# A minibinder against a TIGR00725 family protein

The target is a TIGR00725 family protein with the sequence: MQIAIVGAGECSPEEYEAAETAGYLIAGNHETLVCGGLGGVMEAACRGAKEAGGTTVGILPGTGGENPYLDVVIRSNLGHARNALVVGSADAVIAIGGKFGTLSEIALALKMKKAVFGVGTWKIEGVFPCATPEEAVLMAVRASRLSR

The starting design is a 68-residue minibinder: GLNGADRAFFAGGDEPAMALYLLTYEVYSEQFEEEHGHPMTPEDEAAARAELREIMRFLMRLRRAAQQ

This is the structural model for those sequences.
């Protein structure tokens, strides 16, 4: 099972902690973490997942800039289009934070009919608002297992 | 849409993977036109489709392995 984390490449300390907690819990539930492979939210989630011994997959927009916590690095060279692969390969999506790049990833996920759980992110139809990263991971793991 | 090589690649009937391929290709094609000011040539299209299929094969293998 695969859970995507989407969020900004630069983030607040609060967003970093939320992402790190989410990554840790995804790995603790034996789910693979998929992300864009860069910094900020993506890096924090990968770090958390590695702390719990999980598998991390990054799909880069270009050929470099990956964070140091990835087990698998896919150098897609697809630019913005790579975001479709991140969310589309996942069984559920967790969105952390509220930047415009995050909104575009949410839109792609919703277009592909993926379950999206938000922590401190855009409050829009189709995104399930979660108060904590713990809640978001619980919901995402349940959704990913039901989509089978 | 899918070309002949795409149809051969997806002949096993993986509709979610096929939908992801098509959406990703569509977004990439629009990005190419915006950056270059013209559509992809047939050569550009063939190269992009082939590269995306290789990425899709890898992602599909990762998904199967994660289900074990």
């Amino acid at each position: 099972m695969q859970i995507a984390i989407v969020g900004a490449g630069e983030c607040s300390p609060e967003e970093y902690e939320a992402a790190e907690t989410a990554g840790y819990l995804i790995a603790g539930n034996h789910e693979t973490l998929v992300c864009g492979g860069l910094g900020g939210v993506m890096e924090a989630a990968c770090r958390g997942a590695k702390e719990a011994g999980g598998t991390t997959v990054g799909i880069l927009p270009g050929t470099g800039g990956e964070n140091p916590y990835l087990d698998v690095v896919i150098r897609s060279n697809l630019g913005h289009a790579r975001n479709a692969l991140v969310v589309g390969s996942a069984d559920a999506v967790i969105a952390i934070g509220g930047k415009f790049g995050t909104l575009s990833e949410i839109a792609l996920a919703l277009k592909m009919k993926k379950a999206v759980f938000g922590v401190g992110t855009w409050k829009i139809e189709g995104v399930f608002p979660c108060a904590t990263p713990e809640e978001a991971v619980l919901m995402a793991v349940r959704a990913s297992r039901l989509s089978r | 849409g899918l070309n002949g090589a795409d149809r051969a690649f997806f002949a096993g009937g993986d509709e979610p993977a096929m939908a992801l391929y098509l959406l990703t290709y569509e977004v990439y094609s629009e990005q190419f036109e915006e950056e270059h000011g013209h559509p992809m040539t047939p050569e550009d299209e063939a190269a992009a489709r082939a590269e995306l299929r290789e990425i899709m094969r890898f992602l599909m293998r990762l998904r199967r392995a994660a289900q074990q």

Binding is judged here from predicted structures, so both structures and outcomes are computed, not measured.

## The binder's third helix

The first candidate mutates binder leucine 59 to tyrosine and is a poorer predicted binder than the starting design. Tyrosine brings a bulky ring and a polar hydroxyl to the third helix. Neither design can be placed reliably on the target, however, so no contact explains the result.

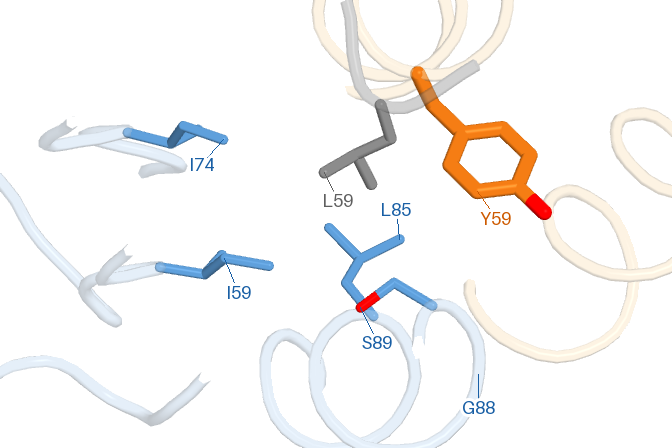
Leucine 59 to tyrosine, with the old side chain in gray, the new one in orange, and target residues including Ile59, Ile74 and Leu85 in blue. In every panel, a dashed line is a polar contact in that particular model; the text counts only contacts that most of the models share.

Mutating alanine 66 to tyrosine, near the end of the same helix, is disfavored by the calculation. The binder's position on the target is uncertain with either the methyl group or the ring, which leaves the cause open. The starting sequence remains the best design so far.

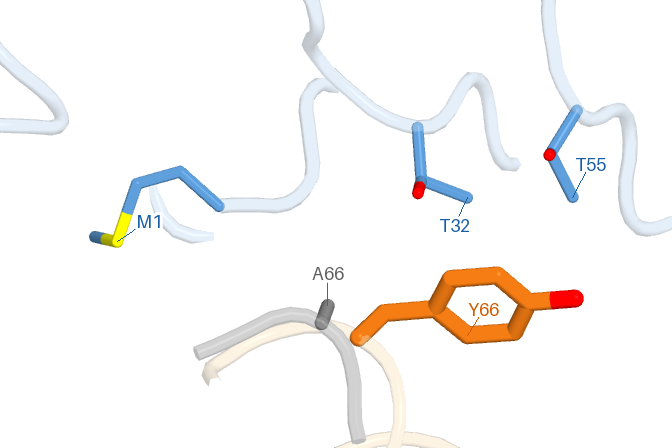
Alanine 66 to tyrosine, with target Met1, Thr32 and Thr55.

## The second helix and target Ala81

With valine 27 mutated to leucine, computed binding goes up sharply. The complex now has a well-defined arrangement, in which binder Leu27 rests against Ala81 in a target helix. Leucine reaches one carbon farther than valine, which may be what it takes to meet a side chain as short as alanine's. This candidate becomes the best design so far.

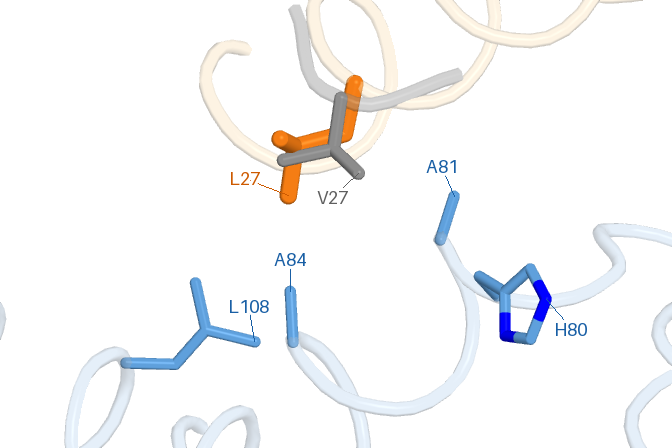
Valine 27 to leucine, with target His80, Ala81, Ala84 and Leu108.

On that background, threonine 24 to isoleucine makes the modelled interaction much weaker. Binder Thr24, about a turn from Leu27, lies against target Ala81 and Leu85, whereas the isoleucine candidate has no reliable placement. Both side chains branch at the beta carbon, so the added bulk or the missing hydroxyl may be responsible. Threonine stays.

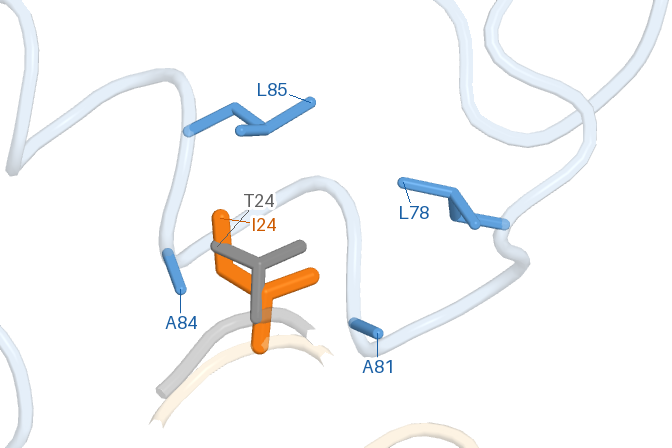
Threonine 24 to isoleucine, with target Leu78, Ala81, Ala84 and Leu85.

## The target strand and loop from Val72 to Leu78

The candidate that changes phenylalanine 58 to isoleucine is a better predicted binder. From the third helix, phenylalanine covers target Val72 and Ile74, while isoleucine touches only Ile74. Elsewhere, binder Leu62 gains a contact with target Val72, and binder Gln31 a hydrogen bond to the backbone of target Ala81. Removing the ring plausibly lets both helices settle more comfortably, and Ile58 is carried forward.

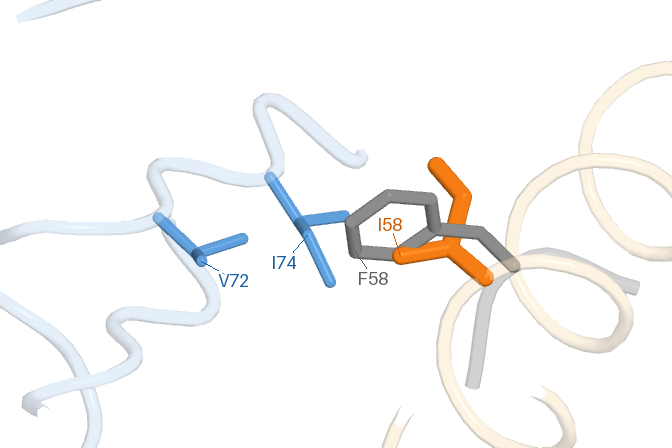
Phenylalanine 58 to isoleucine, with target Val72 and Ile74.

Glutamate 51 to asparagine is favored by the calculation. The glutamate, earlier in the third helix, has no consistent partner, but asparagine forms a hydrogen bond to the backbone of Ser76 in a target loop. A short, neutral amide that can both donate and accept is well suited to exposed backbone. Packing is also gained between binder Thr24 and target Ala81, and between binder Ile55 and target Leu78. Asn51 joins Leu27 and Ile58 in the best design so far.

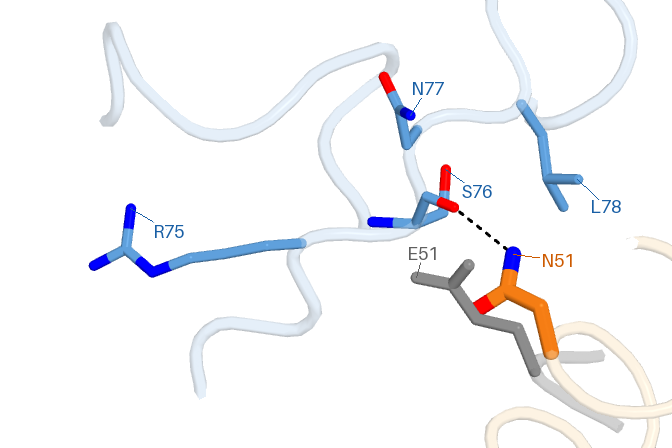
Glutamate 51 to asparagine, with target Arg75, Ser76, Asn77 and Leu78.

## Around target Leu78 and Leu85

When leucine 52 is mutated to tryptophan, computed binding drops steeply. Binder Leu52 makes a nonpolar contact with target Leu85, and with tryptophan the prediction no longer settles on a dependable complex. The rigid double ring is probably too large for the space between the third helix and the target. Leucine is kept.

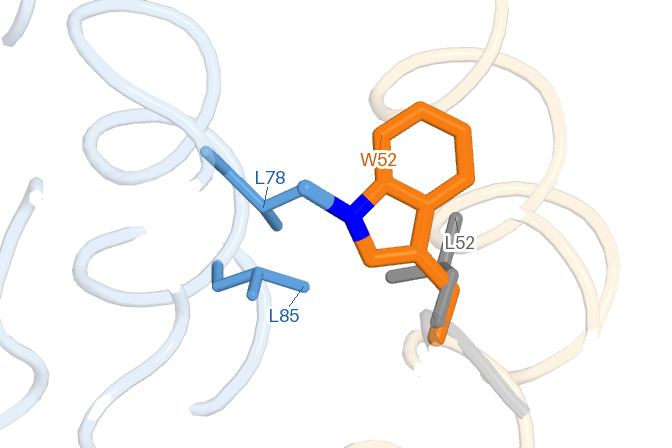
Leucine 52 to tryptophan, with target Leu78 and Leu85.

Tyrosine 28 to phenylalanine leaves the modelled interaction about the same. Either ring, projecting from the second helix, leans on target Leu78, which suggests that the hydroxyl adds little. Binder Gln31 loses its packing against target Gly79 at no evident cost. The mutation is not carried forward.

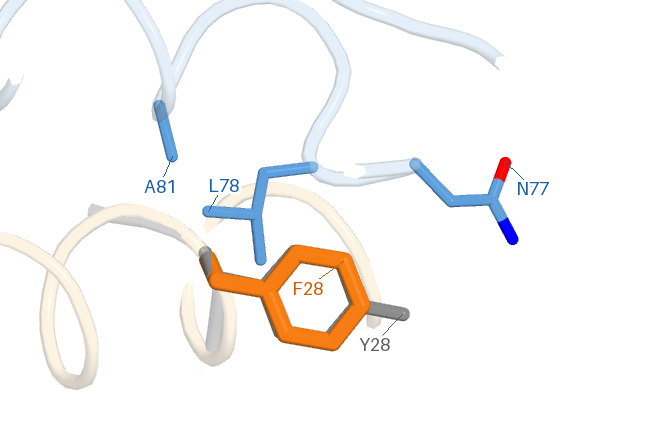
Tyrosine 28 to phenylalanine, with target Asn77, Leu78 and Ala81.

Mutating threonine 24 to methionine gives a poorer predicted binder. Methionine keeps the contacts with target Ala81 and Leu85 and adds Ala84, but its neighbors rearrange. Binder Leu20, Leu27 and Gln31 lose their packing against target Met112, Ala81 and Gly79, respectively. In exchange, binder Leu20 meets target Ser89, binder Leu52 meets target Leu78, and binder Arg63 hydrogen-bonds to target Gln2. The longer side chain seems to shift the binder in a way that the new contacts do not repay, and Thr24 is retained.

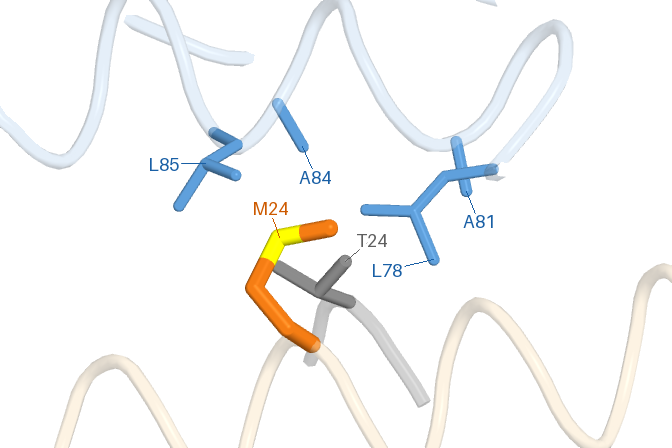
Threonine 24 to methionine, with target Leu78, Ala81, Ala84 and Leu85.

## The start of the target chain

The calculation is indifferent to the mutation of alanine 66 to serine. Binder Ala66 touches target Met1, and their backbones share a hydrogen bond. Serine preserves both interactions and adds its own hydrogen bond to the Met1 backbone. Such a bond may merely replace one that the hydroxyl would make with water. The best design so far keeps alanine.

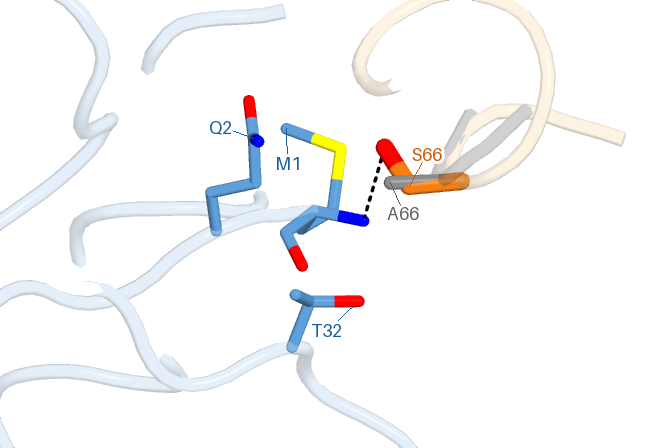
Alanine 66 to serine, with target Met1, Gln2 and Thr32.

## The helical surface from target Ala84 to Met112

Leucine 20 to phenylalanine is strongly disfavored by the calculation. Binder Leu20, in the second helix, fits among target Ala84, Leu85, Gly88 and Met112. Phenylalanine keeps the last three but trades Ala84 for Ser89. Binder Thr24 moves from target Ala81 to Ala84, and target Leu85 loses binder Leu59 while gaining binder Ile55. The small alanine and glycine probably form a shallow hollow that takes a leucine but cannot hold a ring without displacing the binder. Leu20 stays.

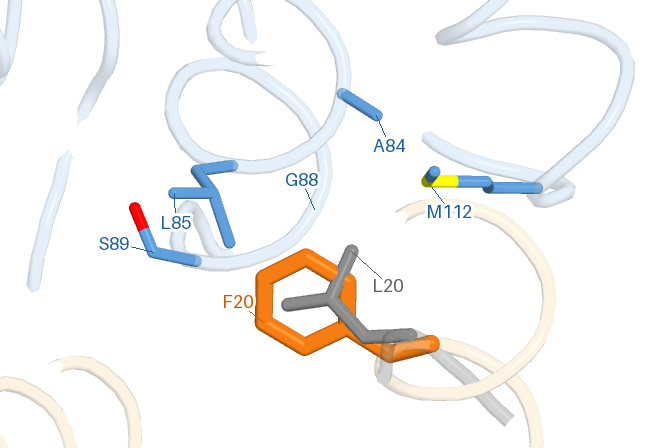
Leucine 20 to phenylalanine, with target Ala84, Leu85, Gly88, Ser89 and Met112.

After leucine 23 is mutated to valine, computed binding is essentially unchanged. Both side chains reach target Met112, whose flexibility may let it adapt to nonpolar partners of different lengths. The shorter residue offers no clear advantage, and leucine remains.

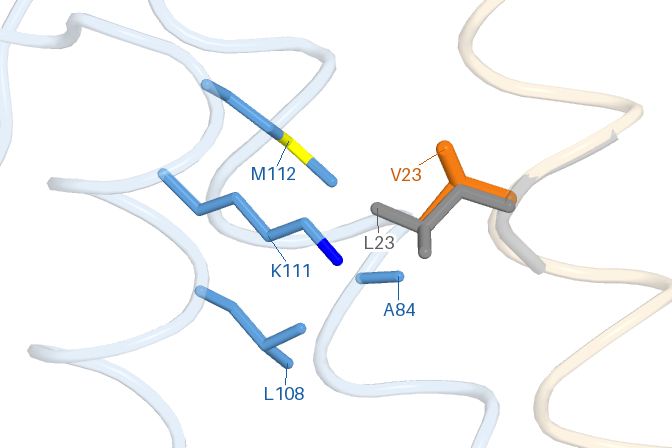
Leucine 23 to valine, with target Ala84, Leu108, Lys111 and Met112.

The candidate with threonine 24 mutated to tyrosine is a far poorer predicted binder. Threonine's fit against target Ala81 and Leu85 gives way to a complex that cannot be modelled with confidence, and the mutation is dropped. Isoleucine, methionine and tyrosine are all larger than threonine, which points to limited room here. Methionine may do the least harm because its unbranched chain can bend aside.

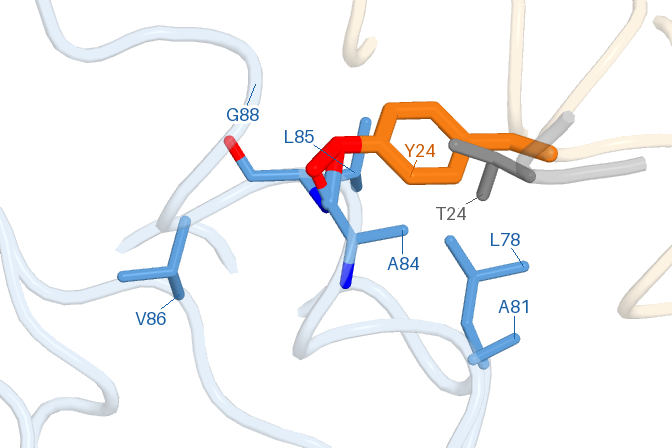
Threonine 24 to tyrosine, with target residues including Leu78, Ala81, Ala84 and Leu85.

## Target Ile74, target Met1 and the binder's first helix

Isoleucine 58 to methionine makes no appreciable difference to the modelled interaction. Each side chain lies against target Ile74. Taken with the earlier phenylalanine, this suggests that the strand suits a medium-sized nonpolar partner, branched or not, better than an aromatic ring. The best design so far keeps Ile58.

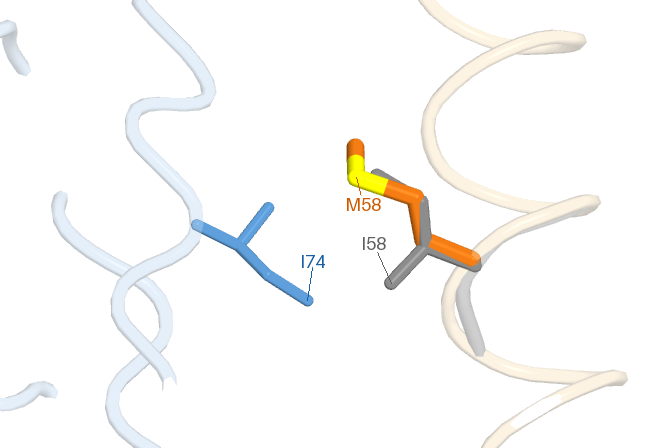
Isoleucine 58 to methionine, with target Ile74.

With alanine 66 mutated to lysine, computed binding holds about level. Alanine's packing and backbone hydrogen bond with target Met1 are no longer seen, and lysine only grazes target Met1 and Thr32. Since neither serine's extra bond nor this loss matters much, the Met1 contact appears to contribute little. Alanine is retained.

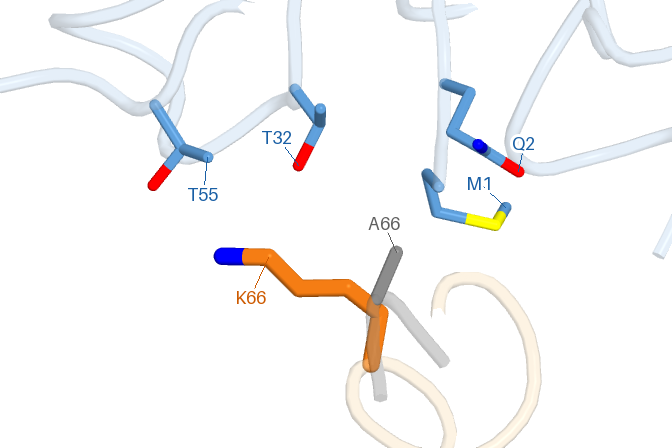
Alanine 66 to lysine, with target Met1, Gln2, Thr32 and Thr55.

Alanine 8 to glutamate is neither favored nor disfavored by the calculation. This position lies in the binder's first helix and makes no lasting contact with the target in either form. The new negative charge presumably has nothing on the target close enough to attract or repel, and it is not adopted.

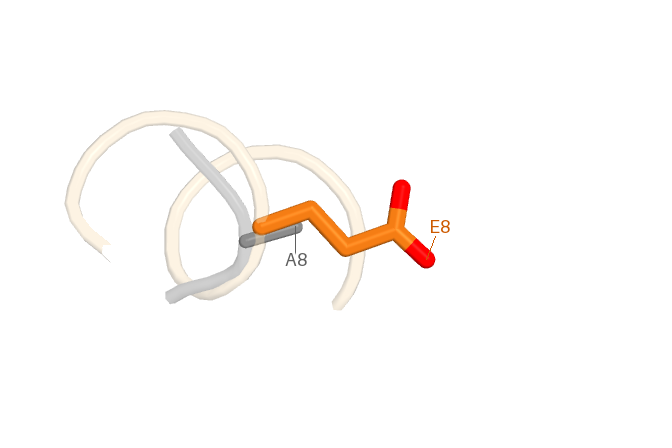
Alanine 8 to glutamate, with no target residue near enough to be drawn.

## The third helix opposite target Leu85 and Asp91

Mutating leucine 52 to phenylalanine weakens the modelled interaction greatly. Leucine sits against target Leu85, whereas the ring contacts target Leu78 instead. One nonpolar contact evidently does not stand in for another. As tryptophan also fares badly, the site seems to call for leucine's size and shape, and Leu52 stays.

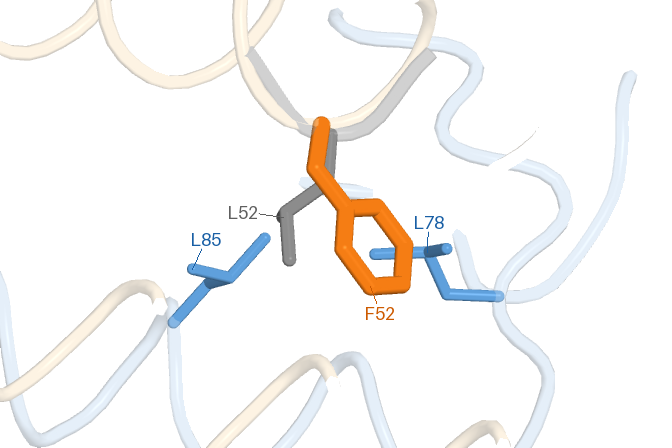
Leucine 52 to phenylalanine, with target Leu78 and Leu85.

When arginine 63 is mutated to leucine, computed binding goes down. Binder Arg63 forms a salt bridge with Asp91 in a target loop and a hydrogen bond to the backbone of target Ser89. Leucine lies against target Gln2 and Ser89, but its side chain can make neither polar interaction. This patch probably favors a long, positively charged donor, and arginine is kept.

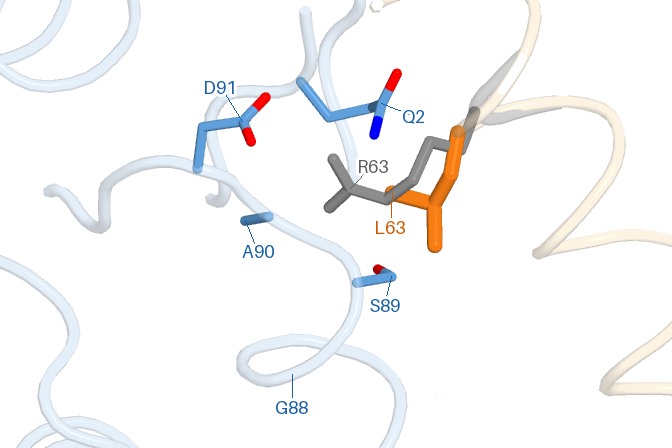
Arginine 63 to leucine, with target Gln2, Gly88, Ser89, Ala90 and Asp91.

## The target backbone from Leu78 to Ala81

Glutamine 31 to glutamate yields a comparable predicted binder. From the second helix, Gln31 rests on target Gly79 and hydrogen-bonds to the backbone of target Leu78, His80 and Ala81, where a loop runs into a helix. Glutamate loses the Leu78 bond, keeps the others, and lies against Gly79 and His80. A carboxylate cannot donate a hydrogen bond, but it suits the free backbone NH groups at the start of a helix, which may offset the loss. Glutamine remains.

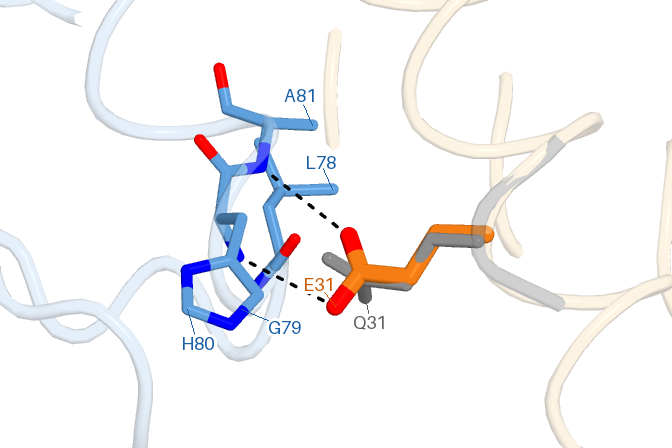
Glutamine 31 to glutamate, with target Leu78, Gly79, His80 and Ala81.

## The interface as a whole

The best design overall combines valine 27 to leucine, phenylalanine 58 to isoleucine and glutamate 51 to asparagine. It is a far better predicted binder than the starting design, and its interface is modelled with confidence.

Its sequence is: GLNGADRAFFAGGDEPAMALYLLTYELYSEQFEEEHGHPMTPEDEAAARANLREIMRILMRLRRAAQQ

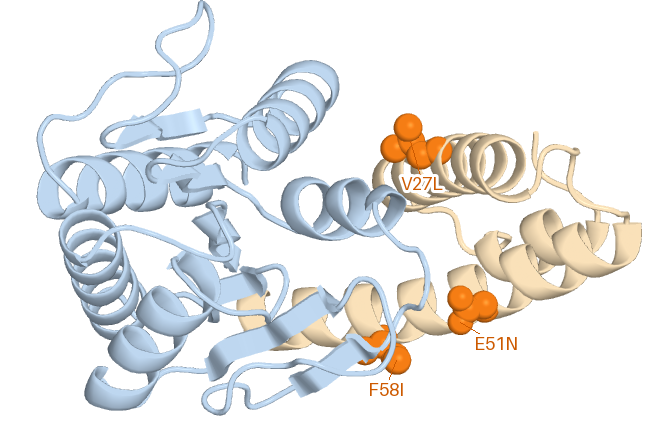
The final complex, with the target in pale blue, the binder in pale orange, and the changed side chains Leu27, Asn51 and Ile58 as orange spheres.

The predictions favor a binder that lays two helices of mostly aliphatic side chains across the target's nonpolar surface. On the second helix, they favor leucine at 27 to reach target Ala81, a compact threonine at 24 against Ala81 and Leu85, and leucine at 20 over target Ala84 and Gly88. On the third, they favor leucine at 52 against target Leu85, and isoleucine or methionine at 58 against target Ile74. Binder Ile55, Leu59 and Leu62 extend this packing over the target's strands, though the candidates say little about alternatives there.

Around this core, the calculation favors polar side chains with specific partners: asparagine at 51 for the backbone of target Ser76, and arginine at 63 for target Asp91 and the Ser89 backbone. Glutamine and glutamate serve about equally at 31, facing the backbone of target His80 and Ala81. There is also latitude for valine at binder position 23, phenylalanine at 28, serine or lysine at 66, and glutamate at 8.

The main thing to avoid, according to the predictions, is extra bulk facing the target helix around Leu85. Aromatic rings at binder positions 20, 24 and 52 all lower computed binding sharply, and even isoleucine or methionine at 24 is disfavored. Here the modelled interaction is strongest with modest side chains that reach the target without disturbing their neighbors' contacts.